# Mutating a nanobody against a bacterial response regulator

The surface this nanobody covers is mostly one helical stretch of its target, along with the following loop and strand and a few residues near the N-terminus. The target is a response regulator from Fibrobacterota, or possibly one domain of it.

Target sequence: MNTPPKILIIDDSHDALDMLEIMLYKEYDIMTSLNGFDGLKRAEEETPDLIITDIMMPVMDGIRLFNNLKKQSKTAHIPVIAVTSFLKKITRRSLRNIGFDAVISKPFDRKLILDTINKILLKAVPVETSNDGPQT

Starting nanobody: QVQLVESGGGLVQAGDSLRLSCAASGRTDGIRVLGWFRQAPGKERERVASILPSSGATDYADSVKGRFTISRDNAKRTLYLQMNTLKPEDTAVYYCAAWFNSRLSYWGQGTQVTVSS

Computed backbone of the complex, before any changes:
Amino acid sequence: MNTPPKILIIDDSHDALDMLEIMLYKEYDIMTSLNGFDGLKRAEEETPDLIITDIMMPVMDGIRLFNNLKKQSKTAHIPVIAVTSFLKKITRRSLRNIGFDAVISKPFDRKLILDTINKILLKAVPVETSNDGPQT
Amino acid sequence: QVQLVESGGGLVQAGDSLRLSCAASGRTDGIRVLGWFRQAPGKERERVASILPSSGATDYADSVKGRFTISRDNAKRTLYLQMNTLKPEDTAVYYCAAWFNSRLSYWGQGTQVTVSS
Repeated sequence: MNTPPKILIIDDSHDALDMLEIMLYKEYDIMTSLNGFDGLKRAEEETPDLIITDIMMPVMDGIRLFNNLKKQSKTAHIPVIAVTSFLKKITRRSLRNIGFDAVISKPFDRKLILDTINKILLKAVPVETSNDGPQT
Repeated sequence: QVQLVESGGGLVQAGDSLRLSCAASGRTDGIRVLGWFRQAPGKERERVASILPSSGATDYADSVKGRFTISRDNAKRTLYLQMNTLKPEDTAVYYCAAWFNSRLSYWGQGTQVTVSS
């Protein structure tokens, strides 16, 4: 079955959620959350194939969200893209060291976000070409 | 559960304007994205413009930016496409579409727009 991947977008800005949804709706099944708590709950219930989260959010920021996702077996495997409005090389490296699968600075164009998602999802797809293994 | 009906197409000269309308009926609550698509003879259907009902945010194909404007009237459940400075390359069947999610979309029957040089 060739179903579109499910992507959960978490950002406390309605404008940011809108922009990402209108960029991605044709290729992916989009879910949105306005905060980290709702996002964490939605991720557990819906088990999306990928999560896009802002870092600077009130109450539960994107790093706390990431850590909570990785502590739960149901969500630990889900790749996470961090997006942020201001990103220095040090900040990008720090987020990558934490374990985010990609880090994107705002503003970004549609090509950048689509290419990043596709690259990550291709790595997450099980490889079936070697299922038989070596013959002896 | 959603019906979409396009109108306003026709034959026009290059440089003319046309306004397409799409009347929506049925259960329209929960529509996430509304859009206009087009399909020229021998070509794949392509996105022209999209709008989010919730915020009014829009996006356009590069080929129509600055010439076409998508808008809607929530009270009348009507989506519009204002097409200015039409070119022969804009000749196509234009479709209105509504998405609840990537798996649940509804499409109109289309309206022909023909732009002669």

Every structure and binding outcome here is a computer prediction, and none has been measured. Numbering runs sequentially along each chain, without an antibody numbering scheme.

Each mutant is built from the template, meaning the best design so far, and compared with it. Mutated residues always belong to the nanobody, and the partners they contact belong to the target.

## The binding loops and the helix around Asp18

Ala57, in CDR2, only grazes the target's Asp18 and Ile22. Does A57T make the nanobody less effective at binding?

Result: No, it is predicted to be far more effective. Thr57 rests against Asp18 and hydrogen bonds to it, probably because its short side chain puts a hydroxyl just within reach of the carboxylate. This mutant becomes the template.

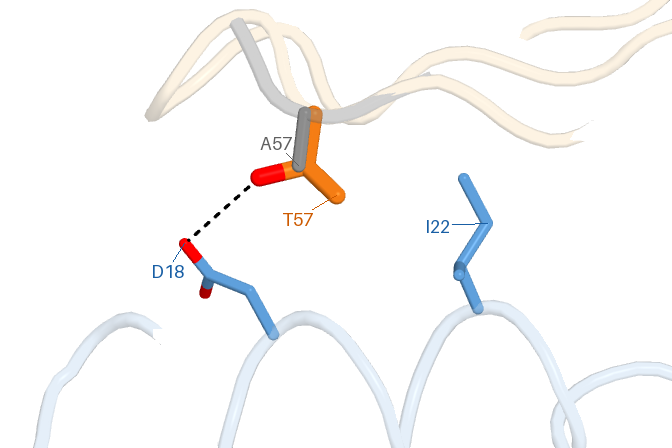
A57T beside Asp18 and Ile22, with the old side chain gray, the new one orange and target residues blue. These views use one predicted model apiece and draw its polar contacts as dashes; only those that persist from model to model count as bonds in the text.

In CDR1, Arg32 forms a salt bridge with the target's Glu21, and Val33 lies against Tyr25. In CDR2, Thr58 brushes Ile22, while Asp59 contacts Ile22 and pairs with Arg110. Is combining R32A, V33T, T58G and D59E bad news for binding?

Result: Yes, predicted binding suffers badly. No reliable bound structure emerges. Losing the Glu21 salt bridge is a plausible cause, but any of the four mutations could contribute.

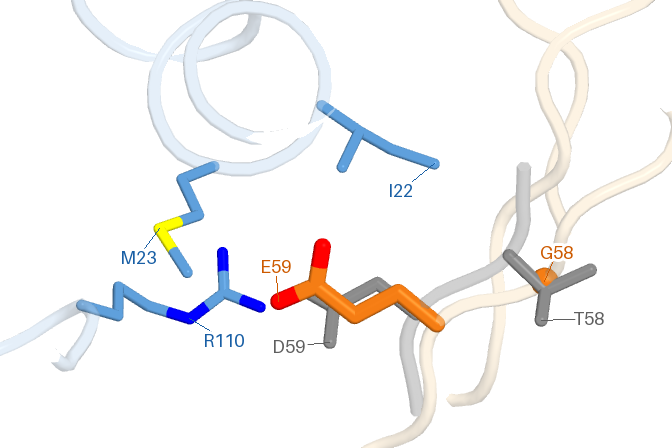
D59E and T58G overlaid on the template's pose, near Ile22, Met23 and Arg110.

R32Q and V33T alter the same contacts with Glu21 and Tyr25. S50R replaces a CDR2 serine that touches Ile22 and hydrogen bonds to Tyr25, and S102P replaces a CDR3 serine that touches Pro4 and hydrogen bonds to Asp29. Does this set weaken binding?

Result: Yes, sharply, in the prediction. The mutant has no convincing placement. Arginine may crowd the space at position 50 and proline may distort CDR3, though neither is tested alone.

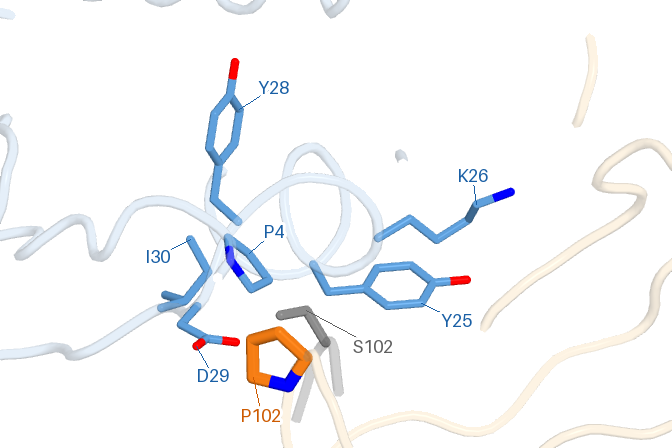
S102P overlaid on the template's pose, near Pro4, Tyr28 and Asp29.

Thr57 sits against the target's Asp18 and hydrogen bonds to it. Does the T57N mutant hold on as well as the template?

Result: No, it is expected to hold on far less well, and its position becomes uncertain. Asparagine can also donate hydrogen bonds, so polarity alone seems insufficient. It may lack the geometry or the nonpolar surface that threonine offers.

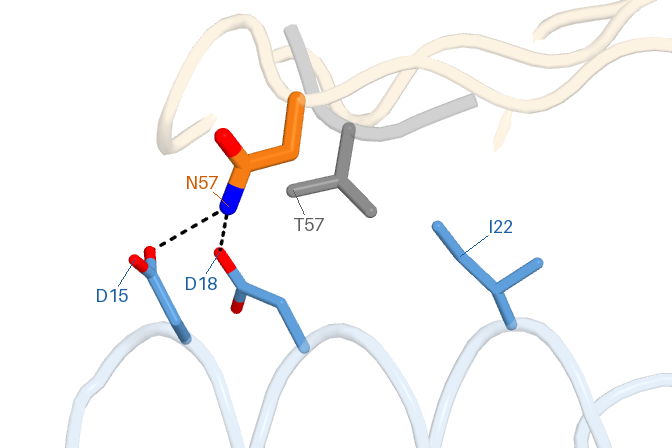
T57N near the target's Asp15, Asp18 and Ile22.

Ile51, in CDR2, makes only glancing contact with the target's Ile22. Does I51N leave the nanobody less effective?

Result: Yes, far less effective by prediction, with no dependable complex. So faint a contact does not explain the loss. This position usually faces a nanobody's core, where a polar side chain could unsettle CDR2.

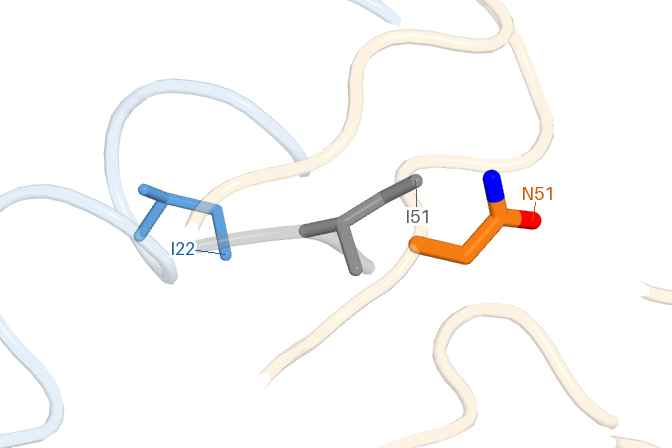
I51N with the target's Ile22.

## Around Ile22 and Arg110

Arg32 pairs with the target's Glu21, Ser50 meets Ile22 and Tyr25, Asp59 meets Ile22 and Arg110, and CDR3's Arg103 leans on Pro4. Do R32Y, S50I, D59W and R103I together spell trouble?

Result: Yes, computed binding falls steeply. No clear binding mode remains. These more hydrophobic side chains give up the salt bridges to Glu21 and Arg110 and the hydrogen bond to Tyr25, perhaps without fitting well enough to compensate.

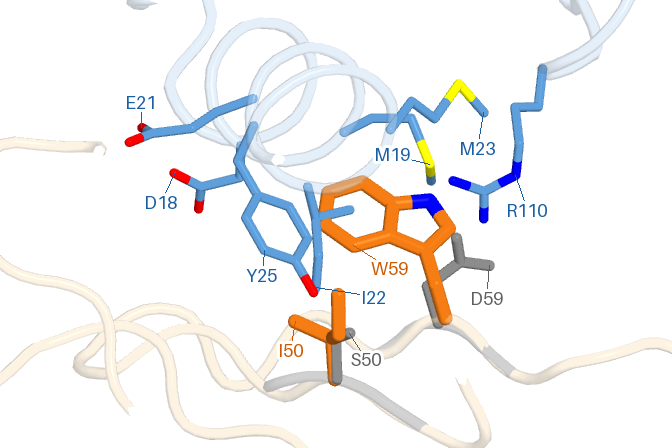
D59W and S50I overlaid on the template's pose, near Ile22, Tyr25 and Arg110.

CDR2's Leu52 lies across the target's Asp18 and Ile22. Does L52R weaken binding when joined by R32V, T58V and R103V, at positions that meet Glu21, Ile22 and Pro4 respectively?

Result: Yes, the predicted loss is large. The mutant finds no trustworthy pose. An arginine at 52, despite the acidic residues nearby, evidently does not rescue this combination, and the blame cannot be divided.

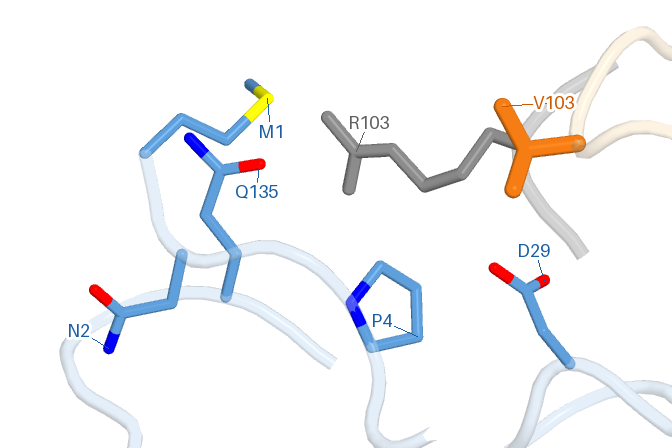
R103V overlaid on the template's pose, near Asn2, Pro4 and Asp29.

CDR2's Ser55 hydrogen bonds to the target's Asp18, and Asp59 contacts Ile22 and Arg110. With S55E and D59E, does the nanobody keep its grip?

Result: No, its modelled grip is much poorer, and no settled complex appears. Glu55 would replace a hydrogen bond donor with a negative charge beside Asp18. Repulsion is a likely cause, although the longer acid at 59 may also matter.

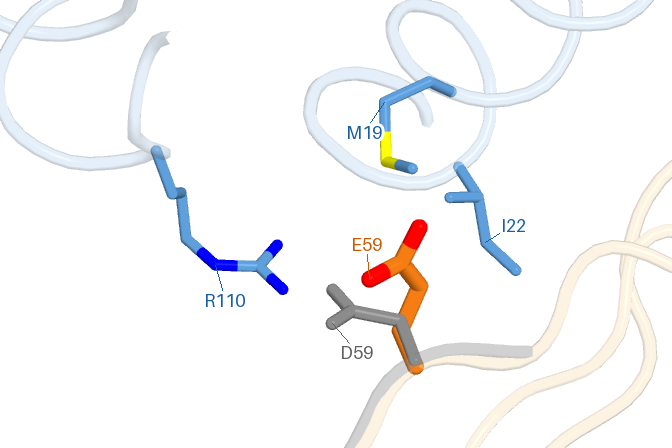
D59E overlaid on the template's pose, near Met19, Ile22 and Arg110.

## CDR2 and CDR3 across the site

Leu52 covers the target's Asp18 and Ile22, while Ser102 touches Pro4 and hydrogen bonds to Asp29. Do L52K and S102A make a less effective binder?

Result: No, a more effective one is predicted. Lys52 keeps leucine's contacts and adds salt bridges to Asp18 and Glu21, while Ala102 nestles against Pro4 and Tyr28. The hydrogen bonds to Asp29 disappear, as do Thr57's bond to Asp18 and Asp59's salt bridge to Arg110. Either the new charge pairing or the new packing could outweigh those losses. Both mutations enter the template.

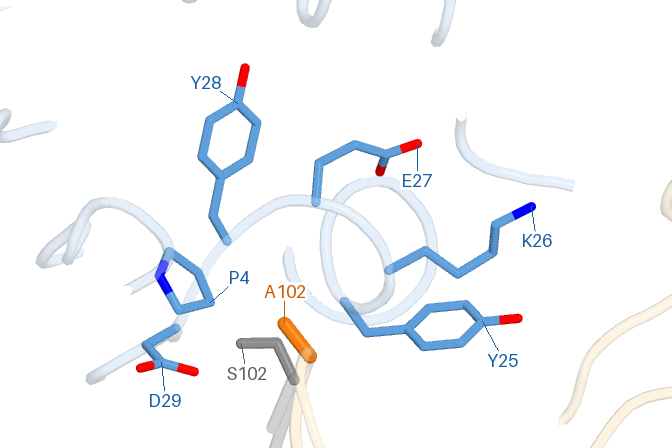
S102A near the target's Pro4, Tyr28 and Asp29.

In CDR3, Trp99 rests on the target's Tyr25 and Lys26, and Leu104 has no lasting partner. Are W99Y and L104Y bad news?

Result: No, the prediction is roughly neutral. Tyr99 makes the same contacts and Tyr104 still has no steady partner, suggesting that a smaller aromatic ring suffices at 99. The template stays as it is.

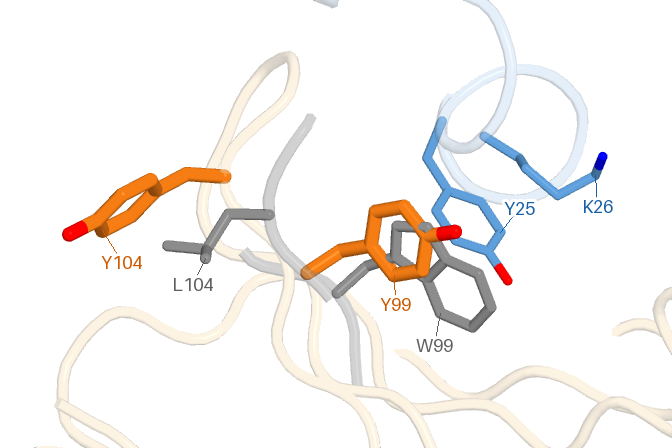
W99Y and L104Y, with the target's Tyr25 and Lys26.

Ser54, in CDR2, has no consistent contact with the target. Does S54G weaken binding?

Result: Yes, greatly, according to the prediction. The mutant cannot be placed with confidence, which the contacts do not explain. Glycine may loosen the loop that presents Lys52 and Ser55 to the target.

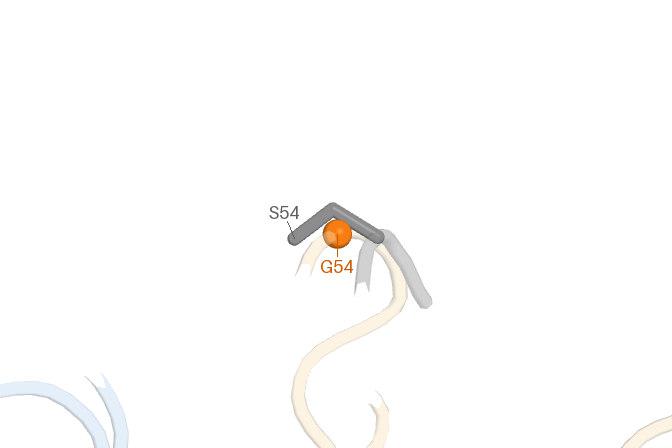
S54G overlaid on the template's pose, with no target residue close enough to draw.

Lys52 pairs with the target's Asp18 and Glu21, and Ser55 bonds to Asp18. Trp99 covers Tyr25 and Lys26, while CDR3's Asn101 skims Asp29. Does a mutant with K52Y, S55Y, W99E and N101W hold on as well as before?

Result: No, its predicted hold is far weaker. No credible pose is found. Added bulk near Asp18, lost salt bridges and the missing ring at 99 could each be responsible.

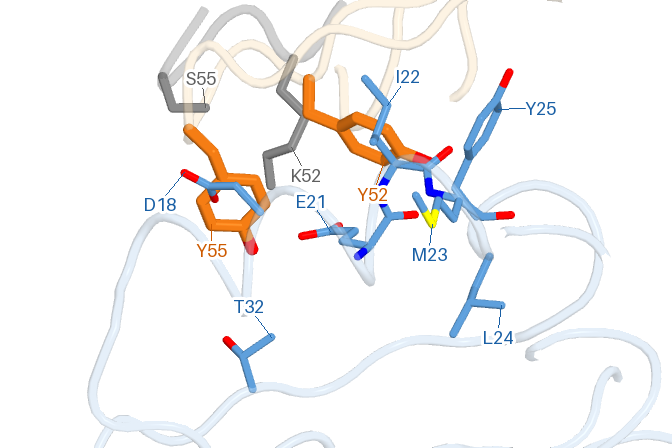
K52Y and S55Y overlaid on the template's pose, near Asp18, Glu21 and Ile22.

Arg32 now hydrogen bonds to the backbone of the target's Ile30 as well as pairing with Glu21. Lys52 meets Asp18, Glu21 and Ile22, Thr58 grazes Met19 and Ile22, and Ala102 touches Pro4 and Tyr28. Do R32F, K52R, T58R and A102T make binding less effective?

Result: Yes, much less so in the model, which yields no reliable complex. Position 52 keeps its charge, but phenylalanine cannot reproduce Arg32's polar contacts. That is one candidate cause among several.

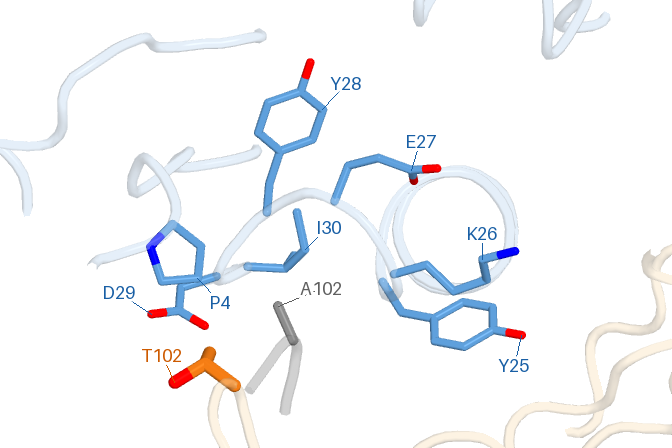
A102T overlaid on the template's pose, near Pro4, Tyr28 and Asp29.

## The patch around Ile22 and Tyr25

Ser50 touches the target's Ile22 and bonds to Tyr25, and Ile51 skims Ile22. Thr57 now lies against Asp18, Met19 and Ile22, and Arg103 against Pro4. Is the set S50D, I51V, T57F and R103N bad for binding?

Result: No, predicted binding is about the same. Each new residue keeps its predecessor's contacts, while Val33 gains contact with Ile22 and Asp59 regains its salt bridge to Arg110. Phenylalanine's fit suggests that size was not asparagine's problem at 57. The template is unchanged.

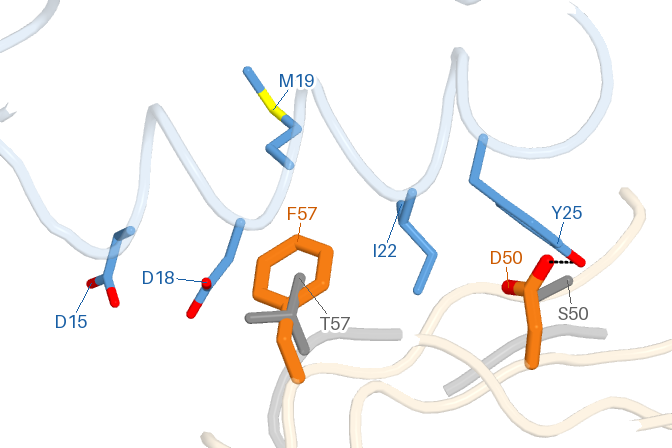
T57F and S50D near the target's Asp18, Met19, Ile22 and Tyr25.

Ile51 remains at the fringe of the interface, just reaching the target's Ile22. Does I51Y weaken binding?

Result: Yes, computed binding drops heavily, leaving no well-defined pose. Again, target contacts offer little explanation. With asparagine also unfavorable and valine tolerated in combination, the nanobody probably needs a compact hydrophobic residue here for its own structure.

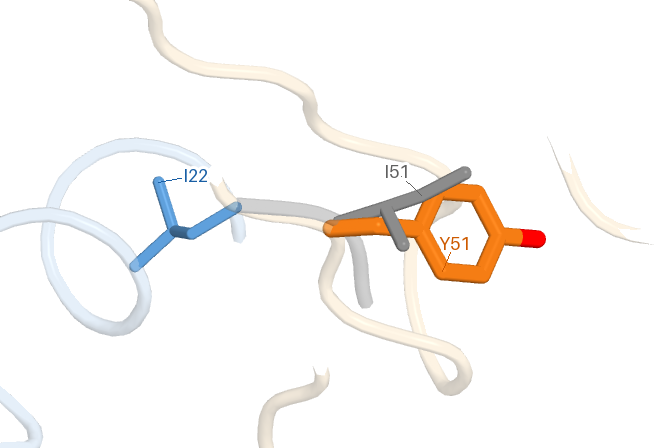
I51Y overlaid on the template's pose, with the target's Ile22.

Arg32 engages the target's Glu21 and Ile30, Val33 touches Tyr25, Thr58 brushes Met19 and Ile22, and Arg103 touches Pro4. Does the nanobody hold on as well with R32M, V33H, T58F and R103Y?

Result: No, it is predicted to hold on much worse, with no convincing placement. Methionine is long like arginine but lacks its charge, and the new rings may add crowding. Their effects cannot be separated.

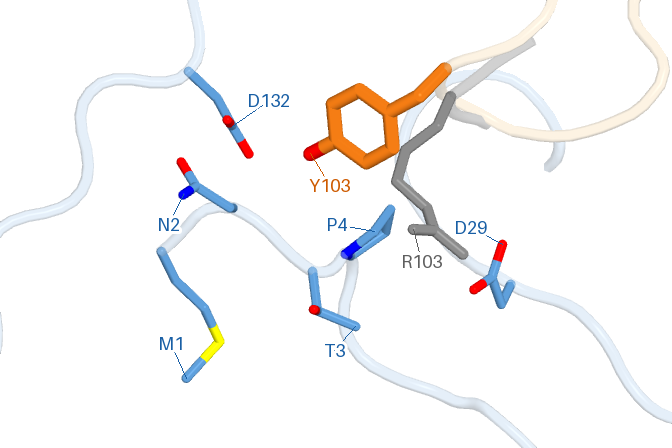
R103Y overlaid on the template's pose, near Thr3, Pro4 and Asp29.

Ser50, Lys52 and Asp59 all touch the target's Ile22. Ser50 also bonds to Tyr25, Lys52 pairs with Asp18 and Glu21, and Trp99 covers Tyr25 and Lys26. Do S50D, K52L, D59L and W99F make the nanobody less effective?

Result: No, it is predicted to be more effective. Asp50 keeps the hydrogen bond to Tyr25 and also packs against it, Leu59 spans Ile22 and Met23, and Phe99 preserves tryptophan's contacts. Leu52 gives up the salt bridges but still covers Asp18 and Ile22, and Thr57's bond to Asp18 returns. Better hydrophobic coverage may explain the gain, though no mutation can claim it alone. All four join the template.

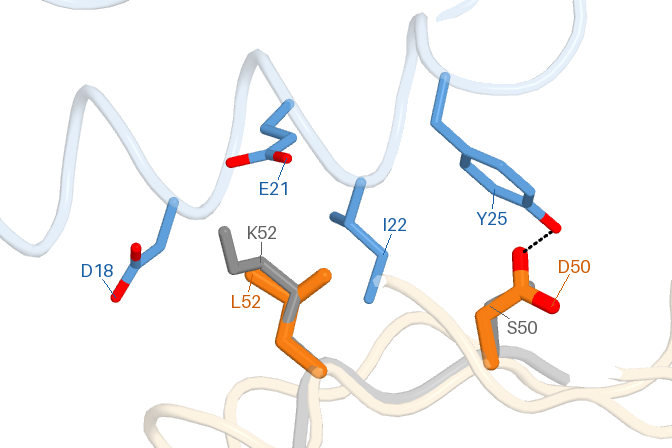
K52L and S50D near the target's Asp18, Glu21, Ile22 and Tyr25.

Leu59 sits against the target's Ile22 and Met23, while Leu104 has no steady contact. Are L59D and L104Y bad news for binding?

Result: Yes, predicted binding suffers. Asp59 keeps Ile22 and recovers the salt bridge to Arg110 but loses Met23, while Tyr104 stays disengaged. L104Y also appeared in a neutral mutant, so position 59 is the likelier cause: hydrophobic contact seems worth more there than charge pairing. The template stands.

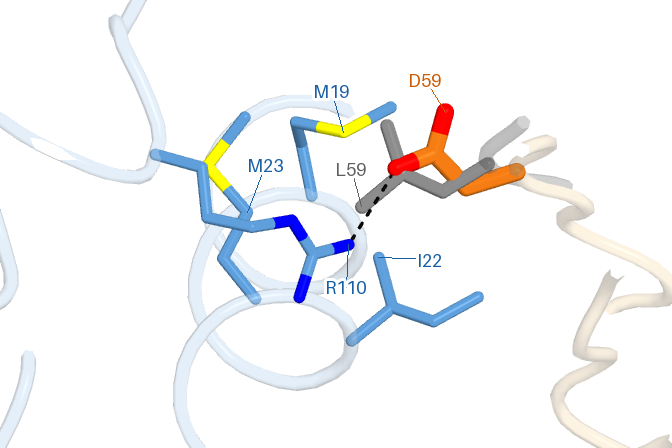
L59D near the target's Ile22, Met23 and Arg110.

## What this surface asks of a binder

The best design carries S50D, A57T, D59L, W99F and S102A. It is predicted to bind far better than the starting nanobody, although its modelled interface is only moderately certain.

Best design: QVQLVESGGGLVQAGDSLRLSCAASGRTDGIRVLGWFRQAPGKERERVADILPSSGTTLYADSVKGRFTISRDNAKRTLYLQMNTLKPEDTAVYYCAAFFNARLSYWGQGTQVTVSS

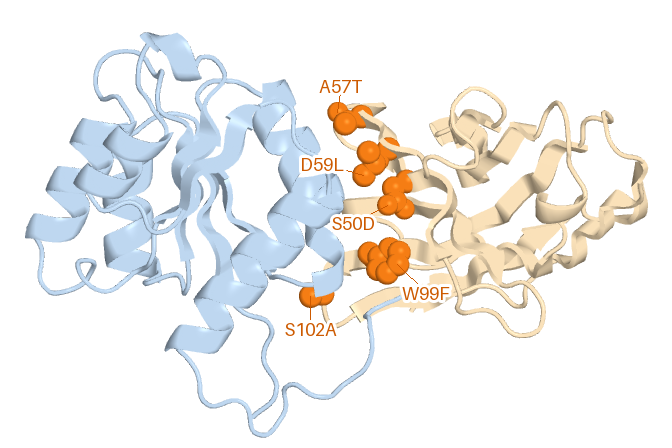
The final complex, with the target pale blue, the nanobody pale orange and side chains that differ from the start as orange spheres.

The predictions favor hydrophobic cover over the target's Ile22, Met23 and Tyr25, supplied by the binder's Leu52, Leu59 and Val33. An aromatic ring at 99 covers Tyr25 and Lys26, with framework Phe37 also against Lys26. Alanine at 102 suits Pro4 and Tyr28.

Around that center, they favor well-placed polar groups: the binder's Ser55 and Thr57 for Asp18, aspartate or serine at 50 for Tyr25, and Arg32 for Glu21 and the Ile30 backbone. A57T is the only gain traced to a single mutation. Every mutant lacking Arg32 fares much worse, though always with other changes alongside. Salt bridges from 52 and 59 appear dispensable.

The predictions argue against asparagine at 57, asparagine or tyrosine at 51, glycine at 54 and, less directly, an acid at 55 facing the target's Asp18. They favor keeping CDR2's supporting residues compact and close to the originals, even where these hardly reach the target.